Designing a nanobody against a Streptomyces peptidase inhibitor family I36 protein

The nanobody covers a patch of beta strands, a short helix and neighboring loops on its target, a peptidase inhibitor family I36 protein from an unclassified Streptomyces. This surface mixes aromatic, small polar and charged side chains. All structures and outcomes here are computed, and none has been tested experimentally.

Target sequence: MSGCGPGAPTSDDYECSDEYVCLYGGHAGRGATFSTHDAVSGLRAVGFDDRARSAFNSTSEDRCLYQNENFGGEWRLVEPGETGDLTGESDRAVSSLRPEPEGGR

Starting nanobody: QVQLQESGGGLVQAGGSLRVSCAASGRGSSSYNIAWFRQAPGKEREFLAAMFYNGGMLYGDSVRGRFTISRDYAKNSVDLQLDGLRPEDTAVYYCAAFKATPYVEDPRYYDYWGQGTQVTVSS

Structure prediction before any mutation:
């Protein structure tokens, strides 16, 4: 099959305030949206634990999204300006997030 | 105890805009998160958006891109800007306060509620 397929994922809905990290409950920036500019050690407290399916980092710093609360477990980096689906083990699995700590991770 | 008072409702033409405000008062009110809901006649109360005490925000899918939640520090209020209004947005708009919830869209987890403000959108 050719590369440009029907239902192309170029139809994005990413909206995120400047200097915020946005987590979306659907793919491609769709769905309920949680945004924050600070670290969040527990998404359960704000009702968004294990709900994120895509993200947009509209901050100037790398952001780490973690599978466990308190910045634990497996994690994924989202670079400044990056948008995209959270795939594989990161999909609907984020429980905390923060700016990338010194030394990486 | 926290007390919530909505204002800014009214009658507006389709395509128009309104700003509703939620003033919170009482001991400890600044440590509560504030959310907006609405309830149209014959329907269940619907979550719209939340402003967390630390500045985080959450938007429900149905109102993304049209409604904007913000905190007005001068008025000590949490406001919801309603843009692109349609007759289907006619409802009583409520603000509500909570400390923590496993599911922000569920009105059963909210500790305090305002009396509501009517928004009516005419065609």

Numbering runs sequentially along each chain and follows no antibody scheme. At the start, the binder's CDR2 loop pairs with the target strand at Thr33 and Ser35, while CDR3 meets target Ala45, Gly47 and Arg51. Binder framework residues Asp61 and Arg64 reach the loop around target Gly31. Every mutation is in the binder, and each variant is made from, and compared with, the best design so far.

What does Pro102→His + Tyr103→Asn do in CDR3? The variant scores about level with the starting design and is not kept. His102 brushes target Arg44 and Gly47 as proline does, and Asn103 gives up only glancing contacts. Binder Thr101 also loses its backbone hydrogen bond to target Gly47, which suggests that this bond is dispensable.

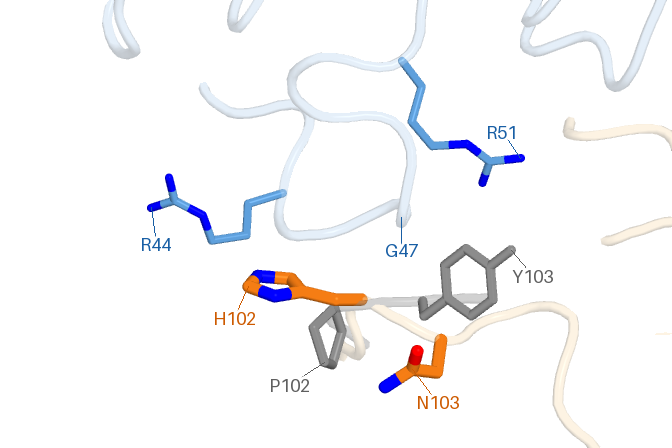
Pro102→His + Tyr103→Asn, with old side chains in gray, new ones in orange and target Arg44, Gly47 and Arg51 in blue. Only one of the repeated predictions is pictured each time, with dashes for its possible hydrogen bonds; the description keeps to bonds found in a majority of the models.

How does Gly56→Thr + Glu105→Lys fare? It is predicted to destabilize the complex greatly, and the binder cannot be placed reliably. Glu105 forms a salt bridge with target Arg51, so lysine would bring two positive charges together. Repulsion is a plausible cause, though the effect of Thr56 cannot be separated from it.

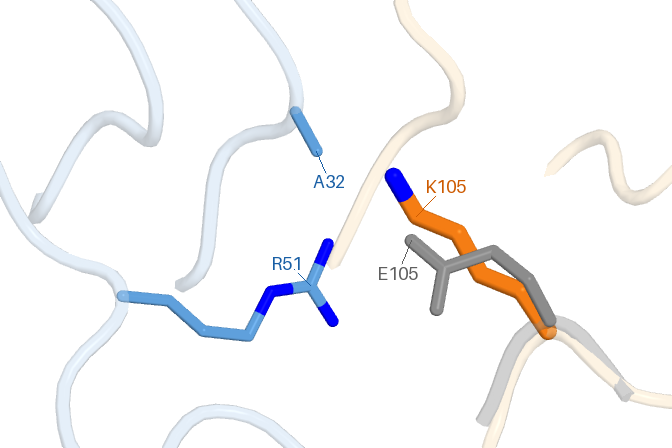
Glu105→Lys, laid onto the earlier design's pose, with target Ala32 and Arg51.

What follows from Gly55→Asp + Leu58→Ile in CDR2? The pair is computed to be unfavorable, and the binding pose becomes uncertain. In the starting design, Gly55 grazes target Tyr20 and Leu58 rests against target Phe34 and Phe48. Isoleucine branches closer to the backbone and may fit those rings poorly, but replacing a flexible glycine with a charged residue could also contribute.

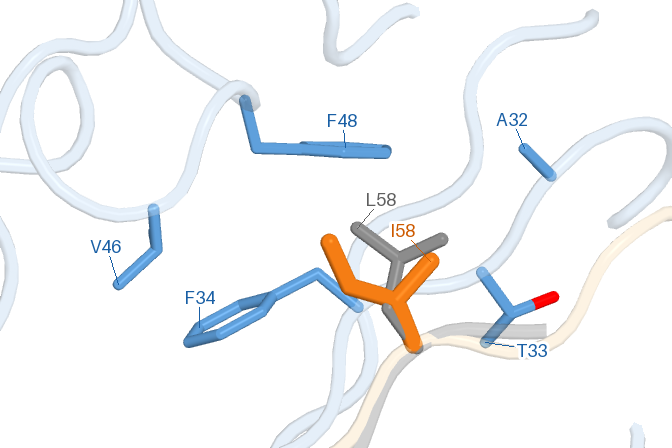
Leu58→Ile beside target Phe34, Val46 and Phe48.

Where does Ser29→Ala + Gly56→Ser stand? It scores far above the starting design and becomes the best design so far. Gly56 only skims the target strand, whereas serine lies against target Phe34 and Thr36 and hydrogen-bonds to the latter. Binder Pro102 and Val104 also settle against target Arg44 and Val46, respectively, although Thr101 loses its bond to target Gly47. Position 29, in CDR1, has no lasting target contact in either form, so Ser56 is the likelier contributor, but it is not tested alone.

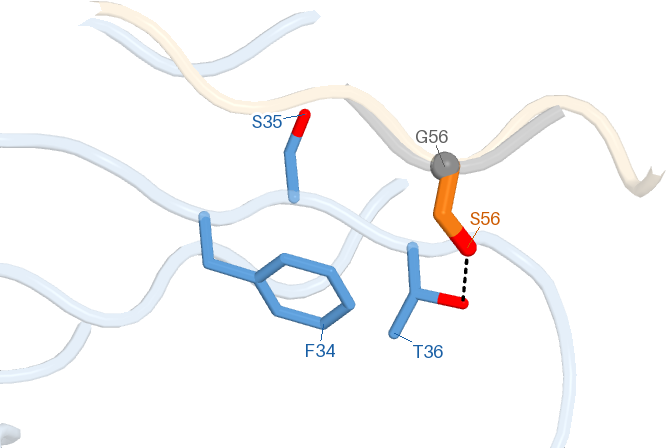
Gly56→Ser beside target Phe34, Ser35 and Thr36.

With Ala29 and Ser56 carried forward, what is the effect of Ser56→Arg + Pro102→Ser? The variant is computed to be strongly unfavorable, with no dependable pose. Arginine may be too large for the place serine occupies beside target Thr36. Removing proline may also loosen CDR3 and cost its contact with target Arg44.

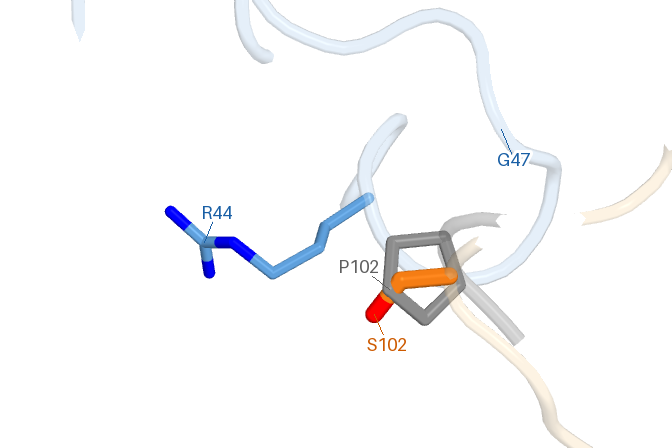
Pro102→Ser, superimposed on the earlier design's pose, with target Arg44 and Gly47.

What happens with two new aromatic rings, Thr101→Tyr + Val104→Tyr? They are predicted to destabilize the complex severely. Tyr101 keeps the backbone hydrogen bond to target Ala45. Tyr104 trades valine's contact with target Val46 for contacts with target Gly47 and Arg51, including a hydrogen bond to the arginine, while binder Pro102 loses its hold on target Arg44. The new contacts apparently do not make up for the poorer fit along the helix.

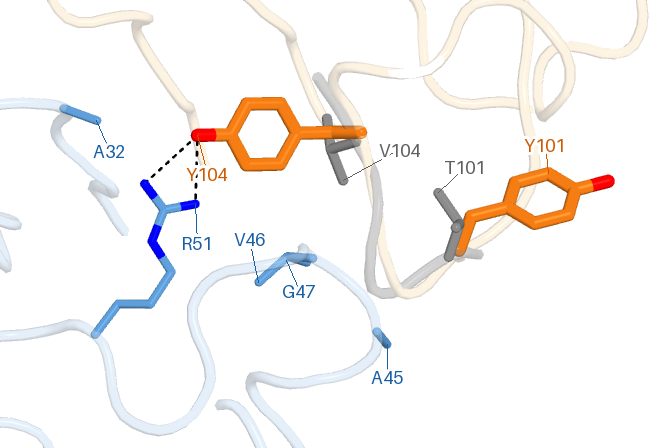
Thr101→Tyr + Val104→Tyr with target Ala45, Val46, Gly47 and Arg51.

How does Leu58→Asn + Thr101→Tyr compare? It scores far below the best design so far, and no trustworthy pose emerges. A polar amide is probably a poor substitute for leucine against target Phe34 and Phe48. Tyr101 also appears in the previous variant, however, and may share the blame.

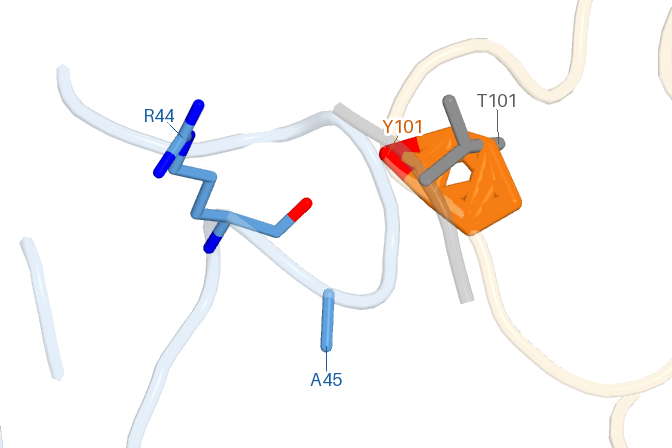
Thr101→Tyr near target Arg44 and Ala45.

What comes of Met57→Gln + Glu105→Gln? This combination is computed to be highly unfavorable. Gln57 retains the backbone bond to target Ser35 but loses methionine's contact with target Tyr20. Neutral Gln105 cannot form the salt bridge and only grazes target Arg51, and the bond between binder Thr101 and target Ala45 disappears too. Similar size seems insufficient when hydrophobic character and charge are taken away.

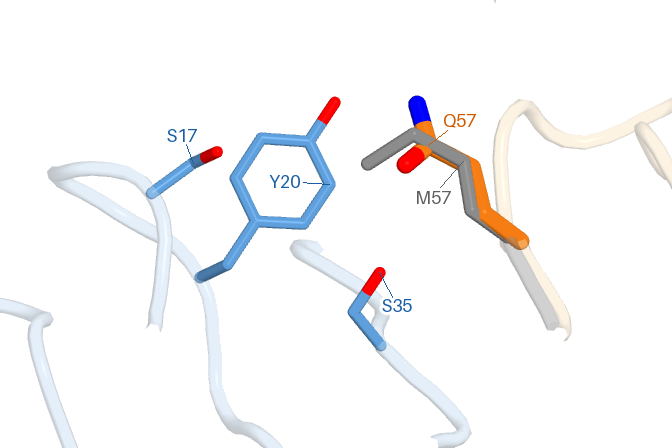
Met57→Gln with target Ser17, Tyr20 and Ser35.

How does the complex respond to Ser56→Asn + Tyr110→Met? The mutations are predicted to stabilize it, making this the best design so far. Asn56, like serine, sits against target Phe34 and Thr36 and hydrogen-bonds to Thr36. Position 110, in CDR3, makes no persistent target contact before or after, and binder Phe52 loses its contact with target Phe34. The contacts do not explain the gain.

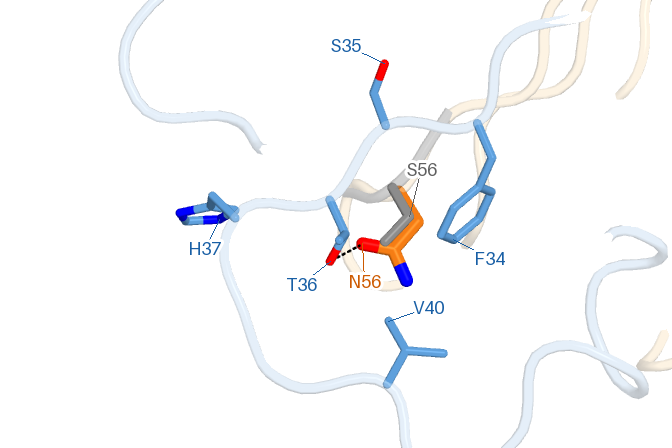
Ser56→Asn among target Phe34, Thr36, His37 and Val40.

On the design now carrying Asn56 and Met110, what does Thr101→Ile + Glu105→Pro do? It is predicted to destabilize the complex sharply. Ile101 lacks the backbone bond to target Ala45, Pro105 loses the salt bridge to target Arg51, and binder Val104 slips from target Val46. Since isoleucine has the same backbone atoms as threonine, the lost bond suggests a shifted loop, which either mutation could cause.

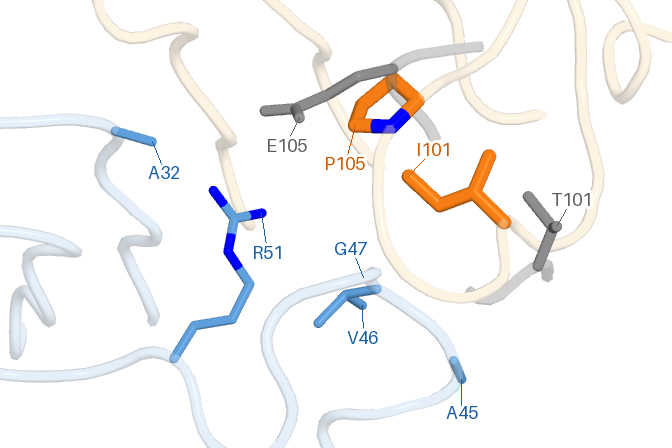
Thr101→Ile + Glu105→Pro with target Ala45, Val46, Gly47 and Arg51.

What about the conservative pair Val104→Ile + Glu105→Asp? The result scores far below the best design so far. Ile104 still meets target Val46, and the backbone of binder Gly55 gains a hydrogen bond to target Tyr20, but Asp105 makes no stable target contact. Aspartate has glutamate's charge on a chain one carbon shorter, so the salt bridge to target Arg51 appears to need reach as well as charge.

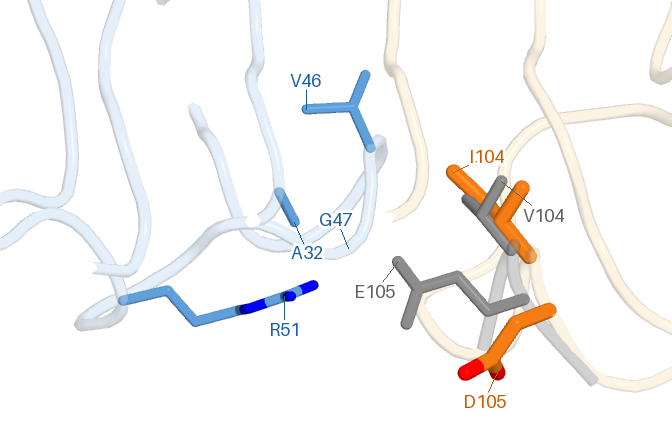
Val104→Ile + Glu105→Asp with target Ala32, Val46, Gly47 and Arg51.

Where does Tyr59→Gln + Thr101→Met land? It is computed to be unfavorable. Gln59 preserves the backbone hydrogen bond to target Thr33, whereas Met101 loses the one to target Ala45 and only skims the helix. That points toward position 101, without proving Gln59 harmless.

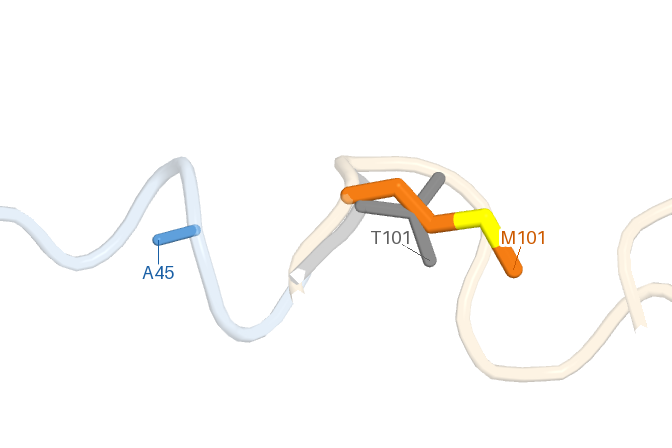
Thr101→Met beside target Ala45.

What is the outcome of Phe52→Met + Thr101→Tyr? The variant is predicted to destabilize the complex greatly. Met52 scarcely reaches target Val46, against which phenylalanine rests, and Tyr101 leans on target Ala45 without the backbone bond. Contacts gained elsewhere, with target Tyr20, Ala32 and Thr33, seem unable to offset these losses at the helix.

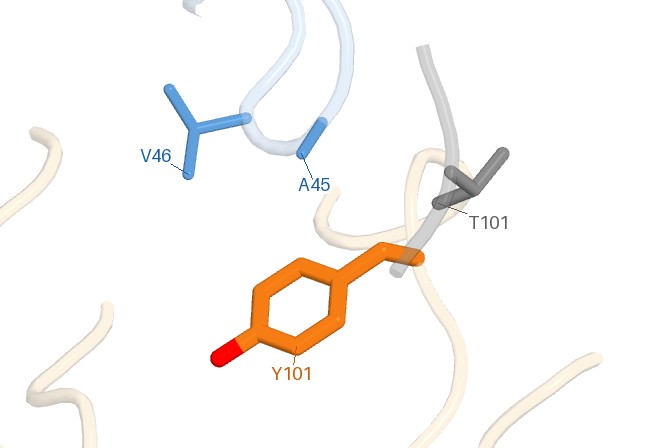
Thr101→Tyr beside target Ala45 and Val46.

How does Gly55→Arg + Asn56→Leu turn out? It scores far below the best design so far. Arg55 gains contacts with target Tyr20 and His37, hydrogen-bonding to the histidine, and binder Asp61 gains a bond to the backbone of target Gly31. Leu56 still touches target Thr36 but loses both the hydrogen bond there and the contact with target Phe34, and binder Thr101 loses its bond to target Ala45. The interactions lost may matter more than those added.

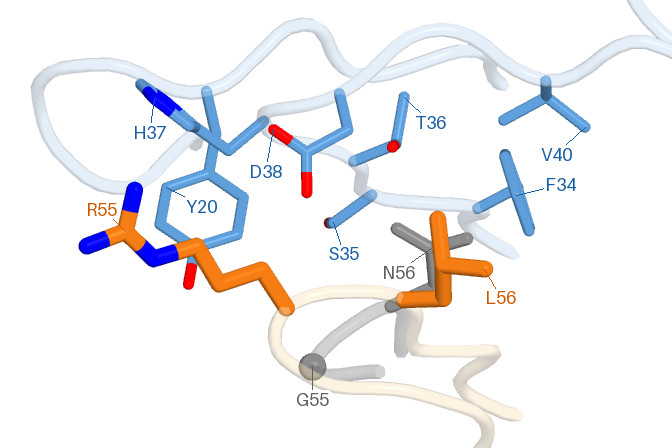
Gly55→Arg + Asn56→Leu with target Tyr20, Phe34, Thr36 and His37.

What does Tyr59→Ala + Met110→Lys bring? The pair is computed to be favorable and gives a new best design so far. Ala59 keeps the backbone bond to target Thr33, which needs no aromatic ring, and Lys110, like methionine, has no regular contact with the target. The contacts leave the gain unexplained, and neither mutation can be credited alone.

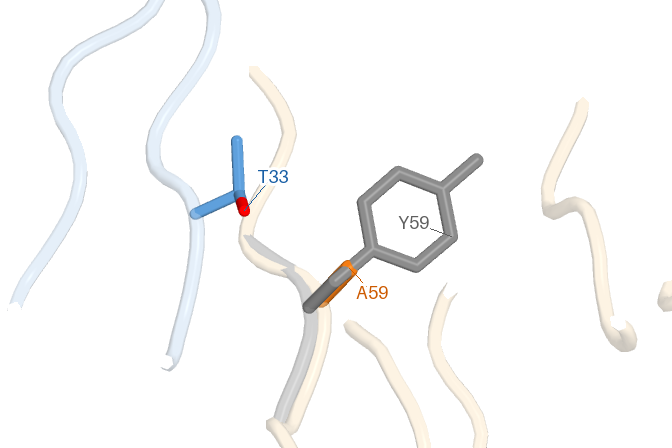
Tyr59→Ala beside target Thr33.

With Ala59 and Lys110 in place, how does Leu58→Ile + Ala59→Trp fare? It is computed to be strongly unfavorable. Trp59 keeps the backbone bond and adds contacts with target Thr33 and Ser35, but Ile58 holds only target Phe34 and loses Phe48. Together with the earlier Ile58 variant, this suggests that leucine's shape matters for spanning both rings, though tryptophan's bulk may carry its own cost.

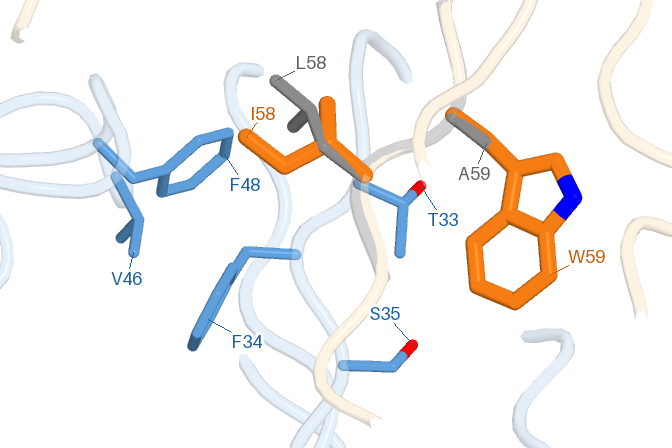
Leu58→Ile + Ala59→Trp with target Thr33, Phe34, Ser35 and Phe48.

The best design overall carries Ser29→Ala + Gly56→Asn + Tyr59→Ala + Tyr110→Lys. It scores far above the start, and its interface is predicted with confidence.

Final nanobody: QVQLQESGGGLVQAGGSLRVSCAASGRGASSYNIAWFRQAPGKEREFLAAMFYNGNMLAGDSVRGRFTISRDYAKNSVDLQLDGLRPEDTAVYYCAAFKATPYVEDPRYKDYWGQGTQVTVSS

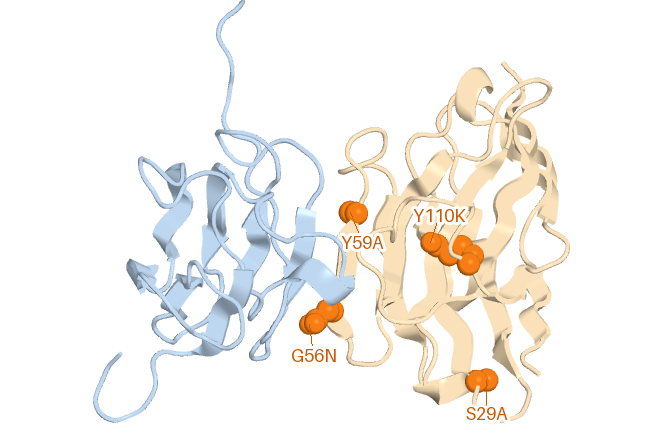
The whole final complex, with the target in pale blue, the binder in pale orange and side chains that differ from the start as orange spheres.

Along the target strand, the predictions favor backbone pairing from binder positions 57 and 59, with Met57 against target Tyr20 and Leu58 spanning target Phe34 and Phe48. Alanine suffices at 59. Position 56 does best with asparagine or serine, compact polar residues that hydrogen-bond to target Thr36. Framework Asp61 and Arg64 hold the neighboring loops, although neither is varied.

At the helix, the predictions favor binder Phe52 and Val104 against target Val46, Pro102 against target Arg44, and Ala100 and Thr101 at target Ala45, with Thr101 supplying the backbone bond. Binder Glu105 offers the charge and length to reach target Arg51. The predictions disfavor larger side chains at 101 and 104, arginine or leucine at 56, and every tested replacement of Leu58 or Glu105. Because the mutations come in pairs, each of these preferences remains an inference.